User: This site on a bacterial lysozyme sets an awkward chemical problem. Greasy leucines and a phenylalanine lie beside small polar residues, with acids and arginines scattered around them, so a binder must satisfy oil and charge at once. The starting binder is an antibody Fv, and both chains are numbered sequentially.
Target, the lysozyme: MDYQPQYLVAEKLLRDHEGEVKNARGRHIAYKCPAGKITVGVGRNLEDLGLSDDEVSYLLKNDIKRVEQELKSNFSFYDRLNASRKAVLIDMCFNIGLPKILLFENMIQALEGGDFDRAADEMLDSRWAKQVGRRADRLSAIMRSES
Starting binder, heavy then light: VH: DVQLQESGPSLVKPSQTLSLTCSVTGDSRRNGQVSWIRKFPGNRLEYMGYVDKNDETFYNPSLKSRISITRDTSKNQYYLDLNSVTTEDTATYYCANAGGKYWGQGTLVTVSA VL: DIVLTQSPATLSVTPGNSVSLSCRASQSVGLSLHWYQQKSHESPRLLIKYASILASGIPSRFSGSGSGTDFTLSINSVETEDFGMYFCQQRARDNHTFGGGTKLEIK

The predicted pose of the binder on its target:
Amino acid sequence: MDYQPQYLVAEKLLRDHEGEVKNARGRHIAYKCPAGKITVGVGRNLEDLGLSDDEVSYLLKNDIKRVEQELKSNFSFYDRLNASRKAVLIDMCFNIGLPKILLFENMIQALEGGDFDRAADEMLDSRWAKQVGRRADRLSAIMRSES
Amino acid sequence: DVQLQESGPSLVKPSQTLSLTCSVTGDSRRNGQVSWIRKFPGNRLEYMGYVDKNDETFYNPSLKSRISITRDTSKNQYYLDLNSVTTEDTATYYCANAGGKYWGQGTLVTVSA
Amino acid sequence: DIVLTQSPATLSVTPGNSVSLSCRASQSVGLSLHWYQQKSHESPRLLIKYASILASGIPSRFSGSGSGTDFTLSINSVETEDFGMYFCQQRARDNHTFGGGTKLEIK
């Protein structure tokens, strides 16, 4: 790209011609192109072209960082957790969002106290655990583990 | 349904060590984090620190060289030691669970010559 | 350390009226801002956890809002039992600092 002069010119033309749709915070959001296809960014047709594996991986890494920052901002104990237990909370928060995580009063109290076996029990004693089934079983097992 | 209760002396002389005990009874959650908080005359609250199930501690930096928070798992008791007290340490001392739902009744400690 | 500034220091109200109490943090605490009531000769009573979640057993006339650095406790139609001290506390950092308090008193 950088040493292909036709690419630099094409980028300017495409940004002008294809346009883009952003919300009030400057974030790219989905829109319909003139052919009625769900599109994002500079003319990326999500229905016909989709996303590559590399593009999906990039988005996932950004989403994980965003979720982790939410957890760090709200829980003083977060940085003391081992990597596996951090991943459990990231997975849960990615799944149900921070507002619902905050309703897990007993799990949070256990985590504040460093009681990971109890935290795992409280994860399972929830409506969420009944709804997601094996996902909750896997996450609670990791919460109990030392590693 | 956790119950916490502070106990210890109500009067301590300057330069001595203030030693308080928090006794915890109730459900299995009593093995969690316990905090110490004090309320000065004039209704100002100061967070002092905590100890958790793994004996990890935090101490308010303003108290760090003077404070020690420990526990005895066999007795479900938590201890506050505050060294080298002055009249400015006169306060009502509380223990509380993590989350702040359960507090002891508080114990007034007066530091006076 | 995160400093919490409560305002006003004293608030006089006639029972039946509604009031709002302010708590401002020196740095963002996310949603980790909690409200307590303390009456004379009593221990603090948790009212609101995580900015807006009503603690169990607390009347619905209490509500909380805010995130980051600016938070509000609201009492709709103040009752005589509501008079006393109100404190905010953050638990985003290990030093769980409190605000200076607001005294709610009868007008």
């Amino acid at each position: 790209m950088d040493y292909q002069p036709q690419y630099l010119v094409a980028e300017k033309l495409l940004r002008d011609h294809e346009g883009e749709v952003k919300n009030a915070r400057g974030r790219h959001i989905a829109y319909k192109c003139p052919a009625g296809k769900i599109t994002v960014g500079v003319g990326r047709n999500l229905e016909d072209l989709g996303l590559s594996d590399d593009e999906v991986s990039y988005l996932l890494k950004n989403d994980i960082k965003r979720v982790e920052q939410e957890l760090k901002s709200n829980f003083s104990f977060y940085d003391r957790l081992n990597a596996s237990r951090k991943a459990v909370l990231i997975d849960m928060c990615f799944n149900i969002g921070l507002p619902k995580i905050l309703l897990f009063e007993n799990m949070i109290q256990a985590l504040e106290g460093g009681d990971f076996d109890r935290a795992a029990d409280e994860m399972l004693d929830s409506r969420w655990a009944k709804q997601v089934g094996r996902r909750a079983d896997r996450l609670s097992a990791i919460m109990r583990s030392e590693s | 349904d956790v119950q916490l209760q502070e106990s210890g002396p109500s009067l301590v002389k300057p330069s001595q060590t203030l030693s308080l005990t928090c006794s915890v009874t109730g459900d299995s959650r009593r093995n969690g984090q316990v905090s110490w908080i004090r309320k000065f005359p004039g209704n100002r609250l100061e967070y002092m620190g905590y100890v958790d199930k793994n004996d990890e501690t935090f101490y308010n930096p303003s108290l760090k060289s003077r404070i020690s928070i420990t526990r005895d798992t066999s007795k479900n008791q938590y201890y506050l030691d505050l060294n080298s007290v002055t009249t400015e340490d006169t306060a009502t001392y509380y223990c509380a669970n993590a989350g702040g739902k359960y507090w002891g009744q508080g114990t007034l400690v007066t530091v006076s010559a | 350390d995160i400093v919490l500034t409560q305002s006003p220091a004293t608030l006089s109200v006639t029972p039946g009226n509604s009031v709002s109490l302010s708590c401002r943090a020196s740095q963002s605490v996310g949603l980790s801002l909690h409200w307590y009531q303390q009456k004379s000769h009593e221990s603090p009573r948790l009212l609101i956890k995580y900015a807006s979640i009503l603690a169990s057993g607390i009347p619905s006339r209490f509500s909380g809002s805010g995130s980051g650095t600016d938070f509000t406790l609201s009492i709709n139609s103040v009752e005589t039992e509501d008079f006393g001290m109100y404190f905010c506390q953050q638990r985003a950092r290990d030093n769980h600092t409190f605000g200076g308090g607001t005294k709610l008193e009868i007008k």
How far can we trust what we say about it?

Reply: As far as modelling goes. Both the complexes and the verdicts on binding come from computation, not from the bench. Each mutant is compared with the template, meaning the best design so far.

User: Take arginine in place of heavy Tyr50, in CDR-H2, with histidine in place of light Gly30, in CDR-L1. Tell me plainly whether the pair helps or harms binding.

Reply: In the template, heavy Tyr50 hydrogen-bonds to target Arg80, and light Gly30 only grazes Ser73 and Asn74. The pair harms binding, by the prediction, and the template stays. Arg50 now sits near Arg80 with the same charge, a likely reason for the loss. Light His30 does pack against Ser73, but light Asp94 loses its hydrogen bond to Ser76.

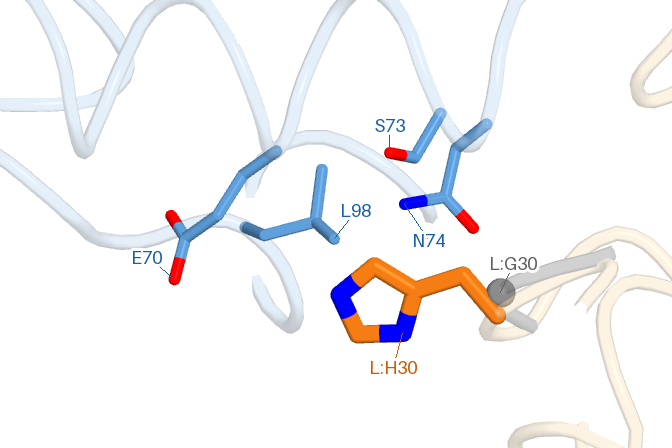
Light histidine in place of Gly30, near target Ser73 and Asn74, with the old side chain gray, the new one orange and the target's residues blue. Throughout, dashed lines are the polar contacts of just the one model drawn; the discussion ignores those that don't recur across predictions.

User: How would you rate tryptophan in place of heavy Arg29, in CDR-H1, together with isoleucine in place of light Tyr50, in CDR-L2?

Reply: Heavy Arg29 lies along target Arg118 despite their like charges, while light Tyr50 packs against Phe75 and Leu102. Most likely very harmful: predicted binding falls far, and the template is kept. The model no longer settles on a reliable pose, so no new contacts can be read. Isoleucine lacks the aromatic ring that met Phe75, which may matter, though the tryptophan could share the blame.

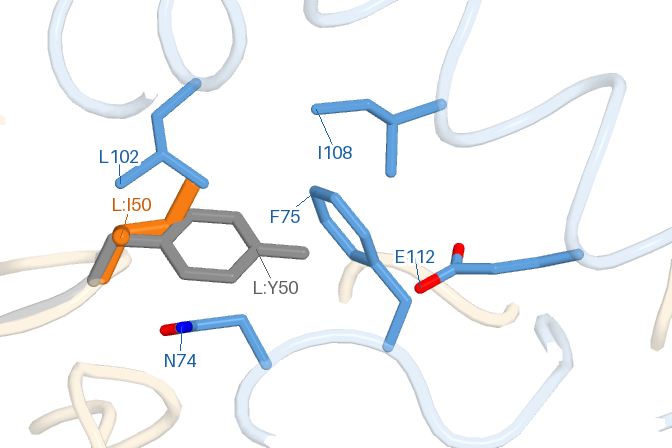
Light isoleucine in place of Tyr50, laid onto the earlier design's pose, near target Phe75 and Leu102.

User: Does histidine in place of heavy Lys101, in CDR-H3, with threonine in place of light Ser32, in CDR-L1, make this a weaker binder?

Reply: Heavy Lys101 hardly meets target Glu105, and light Ser32 packs against Asn74. Yes, weaker, according to the prediction, so neither mutation is carried forward. Yet Thr32 gains hydrogen bonds to Asn74, and His101 still makes only marginal contact, now with Glu105 and Gln109. The cost may lie elsewhere: heavy Ala98 no longer packs on Glu112, nor light Tyr50 on Phe75, nor light Ile53 on Leu102.

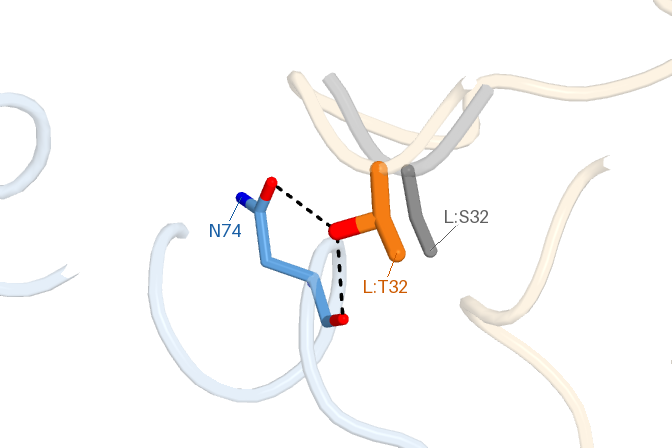
Light threonine in place of Ser32, beside target Asn74.

User: Does threonine in place of heavy Gln33, in CDR-H1, with leucine in place of light Gly30, make a better binder?

Reply: The side chain of heavy Gln33 hydrogen-bonds to the backbone of target Glu112; light Gly30 still makes only slight contact with Ser73 and Asn74. No, a much worse one is predicted, and the template stands. The pose becomes too uncertain to interpret. A bulky, greasy leucine may suit that small polar patch poorly, but the mutant doesn't separate it from the threonine.

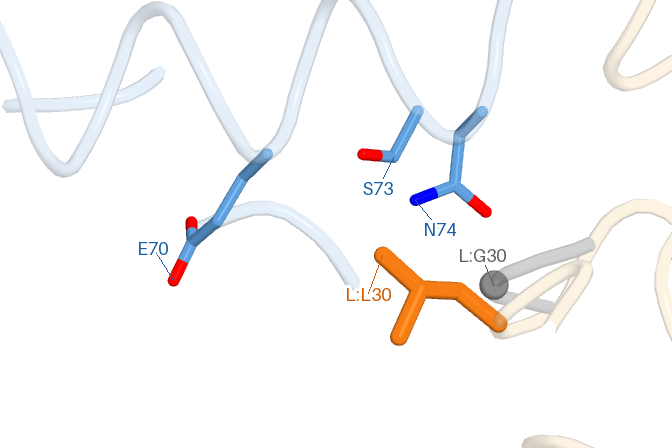
Light leucine in place of Gly30, near target Ser73 and Asn74.

User: My colleague thinks that alanine in place of light Gly30, with tyrosine in place of its neighbour Leu31, binds more poorly than the template. Is that true?

Reply: Light Leu31 gives a backbone hydrogen bond to target Asn74 and packs on Leu102. No, the mutant is predicted to bind more strongly, and both mutations join the template. Ala30 now packs on Ser73. Tyr31 keeps the backbone bond and packs on Asn74 and Leu98 instead of Leu102. A ring with a polar end plausibly suits such mixed surroundings, though the two mutations can't be credited separately.

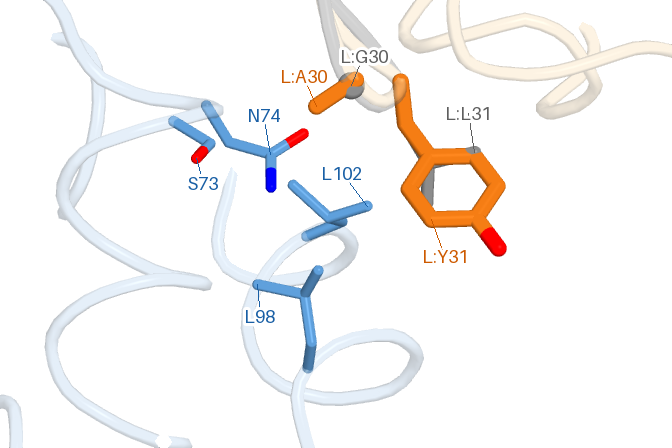
Light tyrosine in place of Leu31 and alanine in place of Gly30, near target Ser73, Asn74 and Leu98.

User: What consequence does serine in place of heavy Arg30, in CDR-H1, have when arginine also replaces light Ser32?

Reply: Heavy Arg30 hydrogen-bonds to target Asn106, with Arg118's like charge close by, and light Ser32 packs on Asn74. Binding becomes much weaker in the prediction; the template is unchanged. No dependable pose emerges. A long charged side chain may not fit where a small serine sat, but losing Arg30 could also contribute.

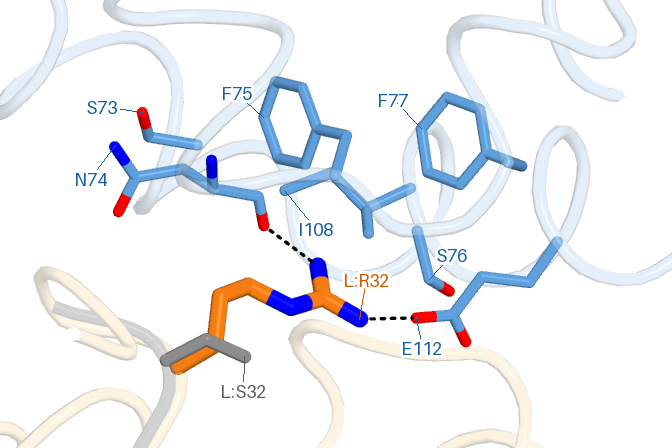
Light arginine in place of Ser32, near target Ser73, Asn74 and Phe75.

User: Tell me plainly: does isoleucine in place of light Tyr50, now paired with glycine in place of light Ala92, in CDR-L3, help or harm?

Reply: Tyr50 still packs on target Phe75 and Leu102, while Ala92 lightly brushes the stretch from Ser73 to Ser76. It harms, and badly, by the prediction, so the template remains. Again the pose can't be trusted. Loss of the aromatic ring is a consistent suspect, now with a different partner, but still not isolated.

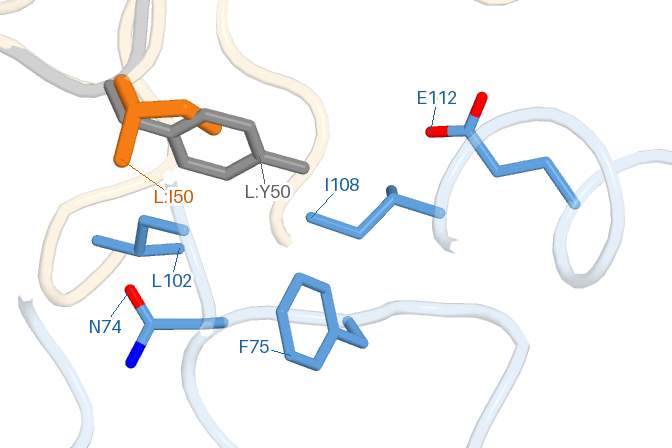
Light isoleucine in place of Tyr50, laid onto the earlier design's pose, near target Phe75 and Leu102.

User: Rate isoleucine in place of heavy Arg29 with asparagine in place of light Ala30.

Reply: Heavy Arg29 now offers a backbone hydrogen bond to target Arg118, and light Ala30 packs on Ser73. Harmful, most likely, and by a wide margin; the template keeps both residues. The model gives no clear pose, so the contacts can't explain the result. Asparagine's extra bulk may crowd Ser73, but that is only a guess.

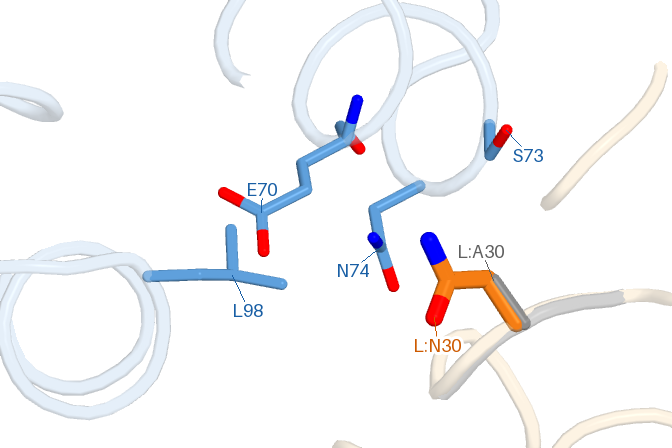
Light asparagine in place of Ala30, laid onto the earlier design's pose, near target Ser73 and Asn74.

User: Does proline in place of heavy Asp52, with asparagine in place of heavy Lys53, both in CDR-H2, weaken the binder?

Reply: Asp52 packs on target Gly113. Lys53 shares a backbone hydrogen bond with Gly113, packs on Asp115 and forms a salt bridge with it. Yes, weaker, as predicted, and the template stays put. Pro52 still packs on Gly113 and Asn53 keeps the backbone bond, but uncharged asparagine can't replace the salt bridge, a likely part of the loss. Heavy Gln33 also loses its bond to Glu112, while heavy Arg30 gains a salt bridge with Glu122.

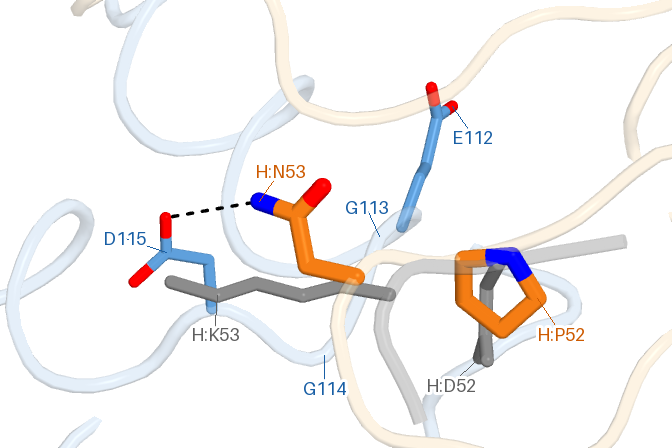
Heavy asparagine in place of Lys53 and proline in place of Asp52, near target Gly113, Gly114 and Asp115.

User: Is lysine in place of heavy Arg30, with threonine in place of heavy Asp52, a better binder?

Reply: Arg30 bonds to target Asn106 near Arg118, and Asp52 packs on Gly113. No, it's predicted to be about the same, so the template is retained. Lys30 keeps the positive charge and packs on Arg118; Thr52 still packs on Gly113. Heavy Glu56 gains a salt bridge with Arg80 as heavy Gln33 loses its bond to Glu112, which may roughly balance.

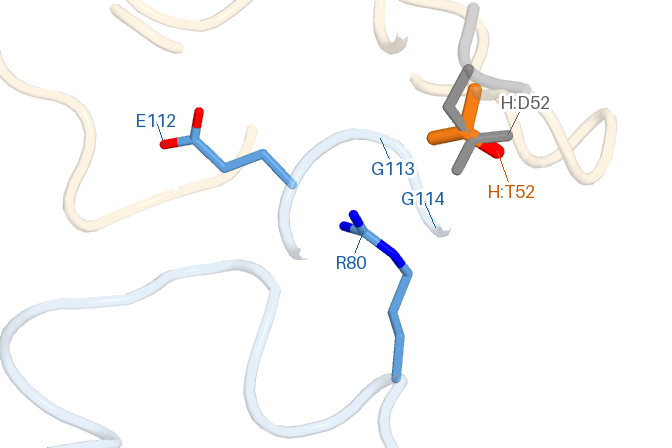
Heavy threonine in place of Asp52, near target Gly113 and Arg80.

User: My colleague expects tyrosine in place of heavy Gln33, with arginine in place of light Lys49, a framework residue, to bind more poorly. Your opinion?

Reply: Gln33 packs on target Glu112 and hydrogen-bonds to its backbone; Lys49 forms a salt bridge with Glu105. Your colleague is probably wrong: stronger binding is predicted, and both mutations enter the template. Tyr33 gives up the hydrogen bond but still packs on Glu112. Arg49 keeps the salt bridge, packs on Glu105 and adds a side-chain hydrogen bond to Leu102's backbone. Those additions may help, though the pair was tested only together.

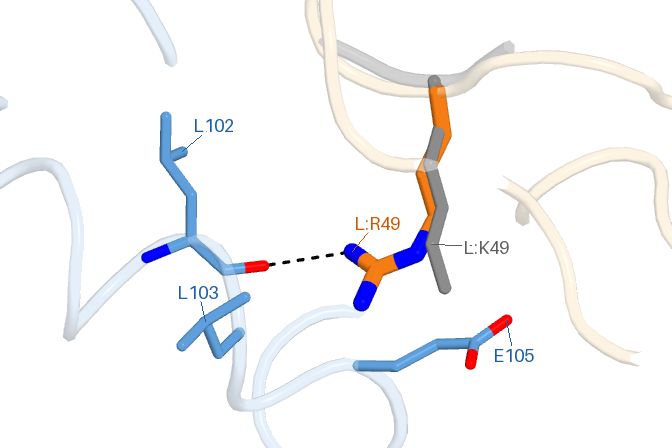
Light arginine in place of Lys49, near target Leu102 and Glu105.

User: What consequence does asparagine in place of light Arg49 have, alongside isoleucine in place of light Tyr50?

Reply: Arg49 holds target Glu105 and the Leu102 backbone, and Tyr50 packs on Phe75 and Leu102. Binding becomes far weaker, by prediction, and the template survives intact. The pose is unreliable once more. The mutant removes both a positive charge and an aromatic ring, so either loss could be responsible.

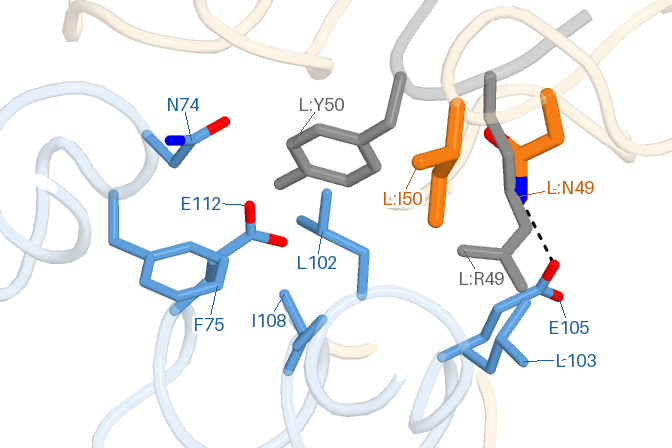
Light isoleucine in place of Tyr50 and asparagine in place of Arg49, near target Phe75, Leu102 and Glu105.

User: And leucine in place of light Tyr50, with glycine in place of heavy Asp52: help or harm?

Reply: The tyrosine's partners are still target Phe75 and Leu102; Asp52's is Gly113. Harm, and a lot of it, the prediction says, so the template holds. No credible pose is left to examine. Leucine is greasy but not aromatic, so the ring may be what counts here; glycine's part is unknown.

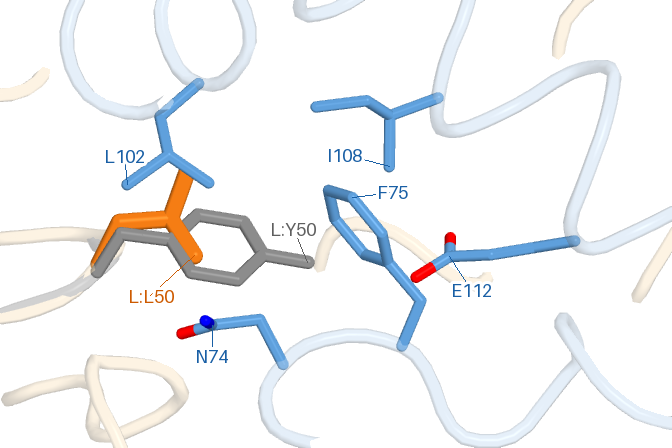
Light leucine in place of Tyr50, laid onto the earlier design's pose, near target Phe75 and Leu102.

User: How do you rate lysine in place of light Arg49 with proline in place of light Asp94, in CDR-L3?

Reply: Arg49 has the contacts already described; Asp94 hydrogen-bonds to target Ser76 and forms a salt bridge with Arg80. Very harmful, most likely, and the template is kept. Lys49 retains Glu105 but loses the Leu102 bond, while Pro94 scarcely meets Ser76. Light Ser32 and His96 gain hydrogen bonds to Asn74's backbone and Ser76, without rescuing the prediction. Proline's rigidity may disturb the loop, but the contacts don't settle it.

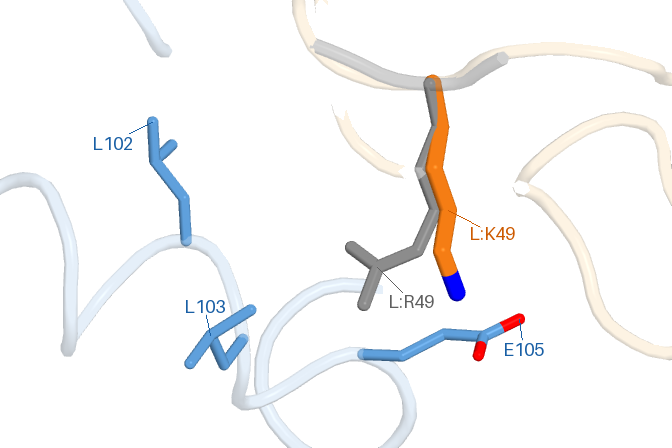
Light lysine in place of Arg49, near target Leu102 and Glu105.

User: Does leucine in place of light Ala92, with threonine in place of light Asp94, make a weaker binder?

Reply: Ala92 just skims target Ser73, Asn74 and Ser76, and Asp94 holds Ser76 and Arg80. Yes, much weaker in the prediction; the template keeps both. Leu92 packs on Asn74, but Thr94 finds no steady partner, and heavy Tyr50 loses its bond to Arg80. Leucine's bulk may crowd the loop, though threonine changed at the same time.

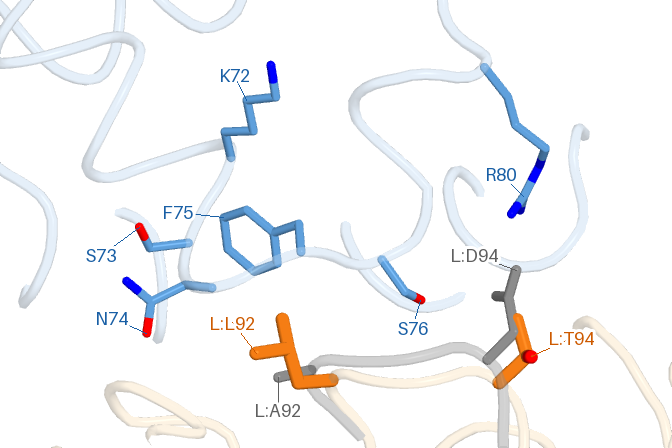
Light leucine in place of Ala92 and threonine in place of Asp94, near target Asn74, Ser76 and Arg80.

User: Does isoleucine in place of heavy Ala98, in CDR-H3, with lysine in place of light His96, in CDR-L3, make a better binder?

Reply: Ala98 packs on target Glu112, and His96 touches Ser76 only faintly. Yes, it does, by the prediction, and both mutations are carried forward. Ile98 still packs on Glu112, and Lys96 hydrogen-bonds to Ser76. Heavy Tyr33 turns from Glu112 to Asp115 and Arg118, hydrogen-bonding to both. These new polar contacts may outweigh the loss of light Arg49's salt bridge with Glu105 and light Asp94's bond to Ser76.

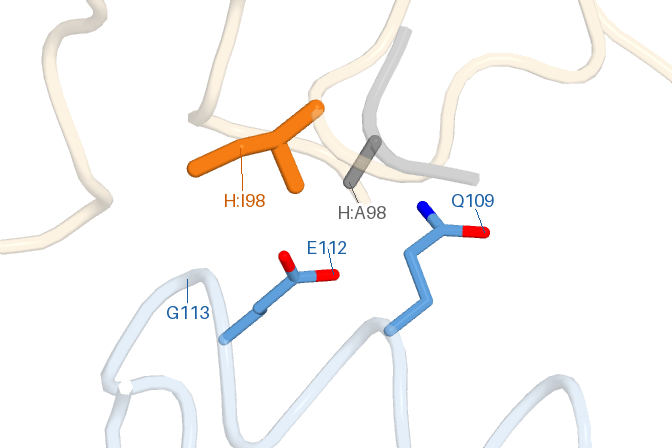
Heavy isoleucine in place of Ala98, near target Gln109, Glu112 and Gly113.

User: My colleague thinks lysine in place of heavy Arg30, with leucine in place of light Asp94, binds more poorly than the template. Is that so?

Reply: Arg30 now has a salt bridge with target Glu122, near Arg118, and Asp94 has one with Arg80. No, predicted binding is comparable, so the template doesn't change. Lys30 makes only weak contact with Gln109 and Arg118, and Leu94 packs on Ser76. Light Arg49 regains Glu105 and heavy Thr57 gains a backbone bond to Arg80, but heavy Tyr33 loses Arg118 and light Lys96 loses Ser76. Gains and losses may cancel.

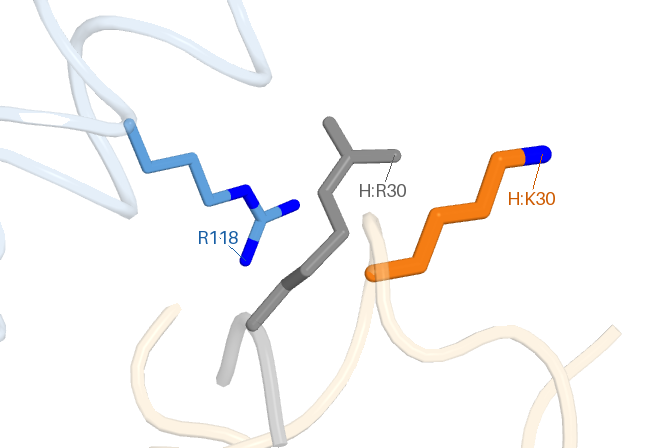
Heavy lysine in place of Arg30, with the old binder laid onto the new pose, near target Arg118.

User: Which design is best overall, then, and what does this target want from a binder?

Reply: The best is the template carrying heavy Tyr33 and Ile98 with light Ala30, Tyr31, Arg49 and Lys96. It is predicted to bind far more strongly than the start.
Best design, heavy then light: VH: DVQLQESGPSLVKPSQTLSLTCSVTGDSRRNGYVSWIRKFPGNRLEYMGYVDKNDETFYNPSLKSRISITRDTSKNQYYLDLNSVTTEDTATYYCANIGGKYWGQGTLVTVSA VL: DIVLTQSPATLSVTPGNSVSLSCRASQSVAYSLHWYQQKSHESPRLLIRYASILASGIPSRFSGSGSGTDFTLSINSVETEDFGMYFCQQRARDNKTFGGGTKLEIK

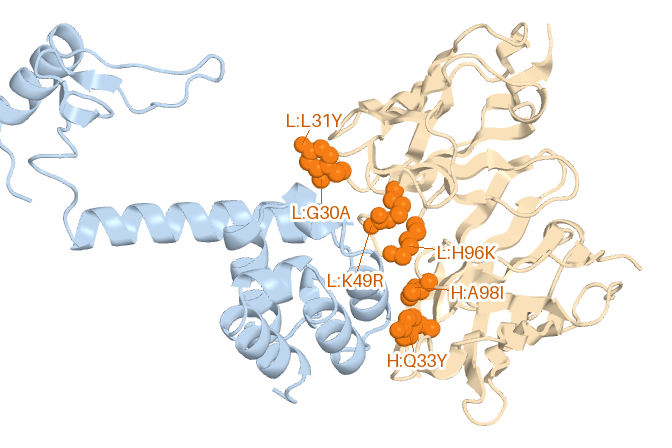
The whole complex, with the target pale blue, the binder pale orange and the side chains that differ from the start as orange spheres.

Reply: The predictions favor an aromatic side chain at light 50, against target Phe75 and Leu102. Every isoleucine or leucine there fared far worse, though always with a second mutation. They also favor tyrosine at light 31, by Asn74 and Leu98, and at heavy 33, by Asp115 and Arg118.

Charge should be matched. Heavy Lys53 faces Asp115, and light Arg49 lies by Glu105 and Leu102's backbone. Heavy 50 does better as tyrosine than as arginine beside Arg80. Heavy 30 seems to tolerate lysine for arginine. Heavy Arg29 is best left alone, since both replacements came with large losses, for reasons the contacts don't show.

Near Ser73 and Asn74, keep light 30 and 32 small: alanine and serine. Light 92 is also safest as alanine. Isoleucine at heavy 98 and lysine at light 96 look favorable, but only as a pair. Light 94 remains open: proline and threonine came with large losses, yet leucine did not, so its acid may not be essential. Because mutations came in pairs, these are leanings, not proofs, and whether any of these designs really binds is unknown.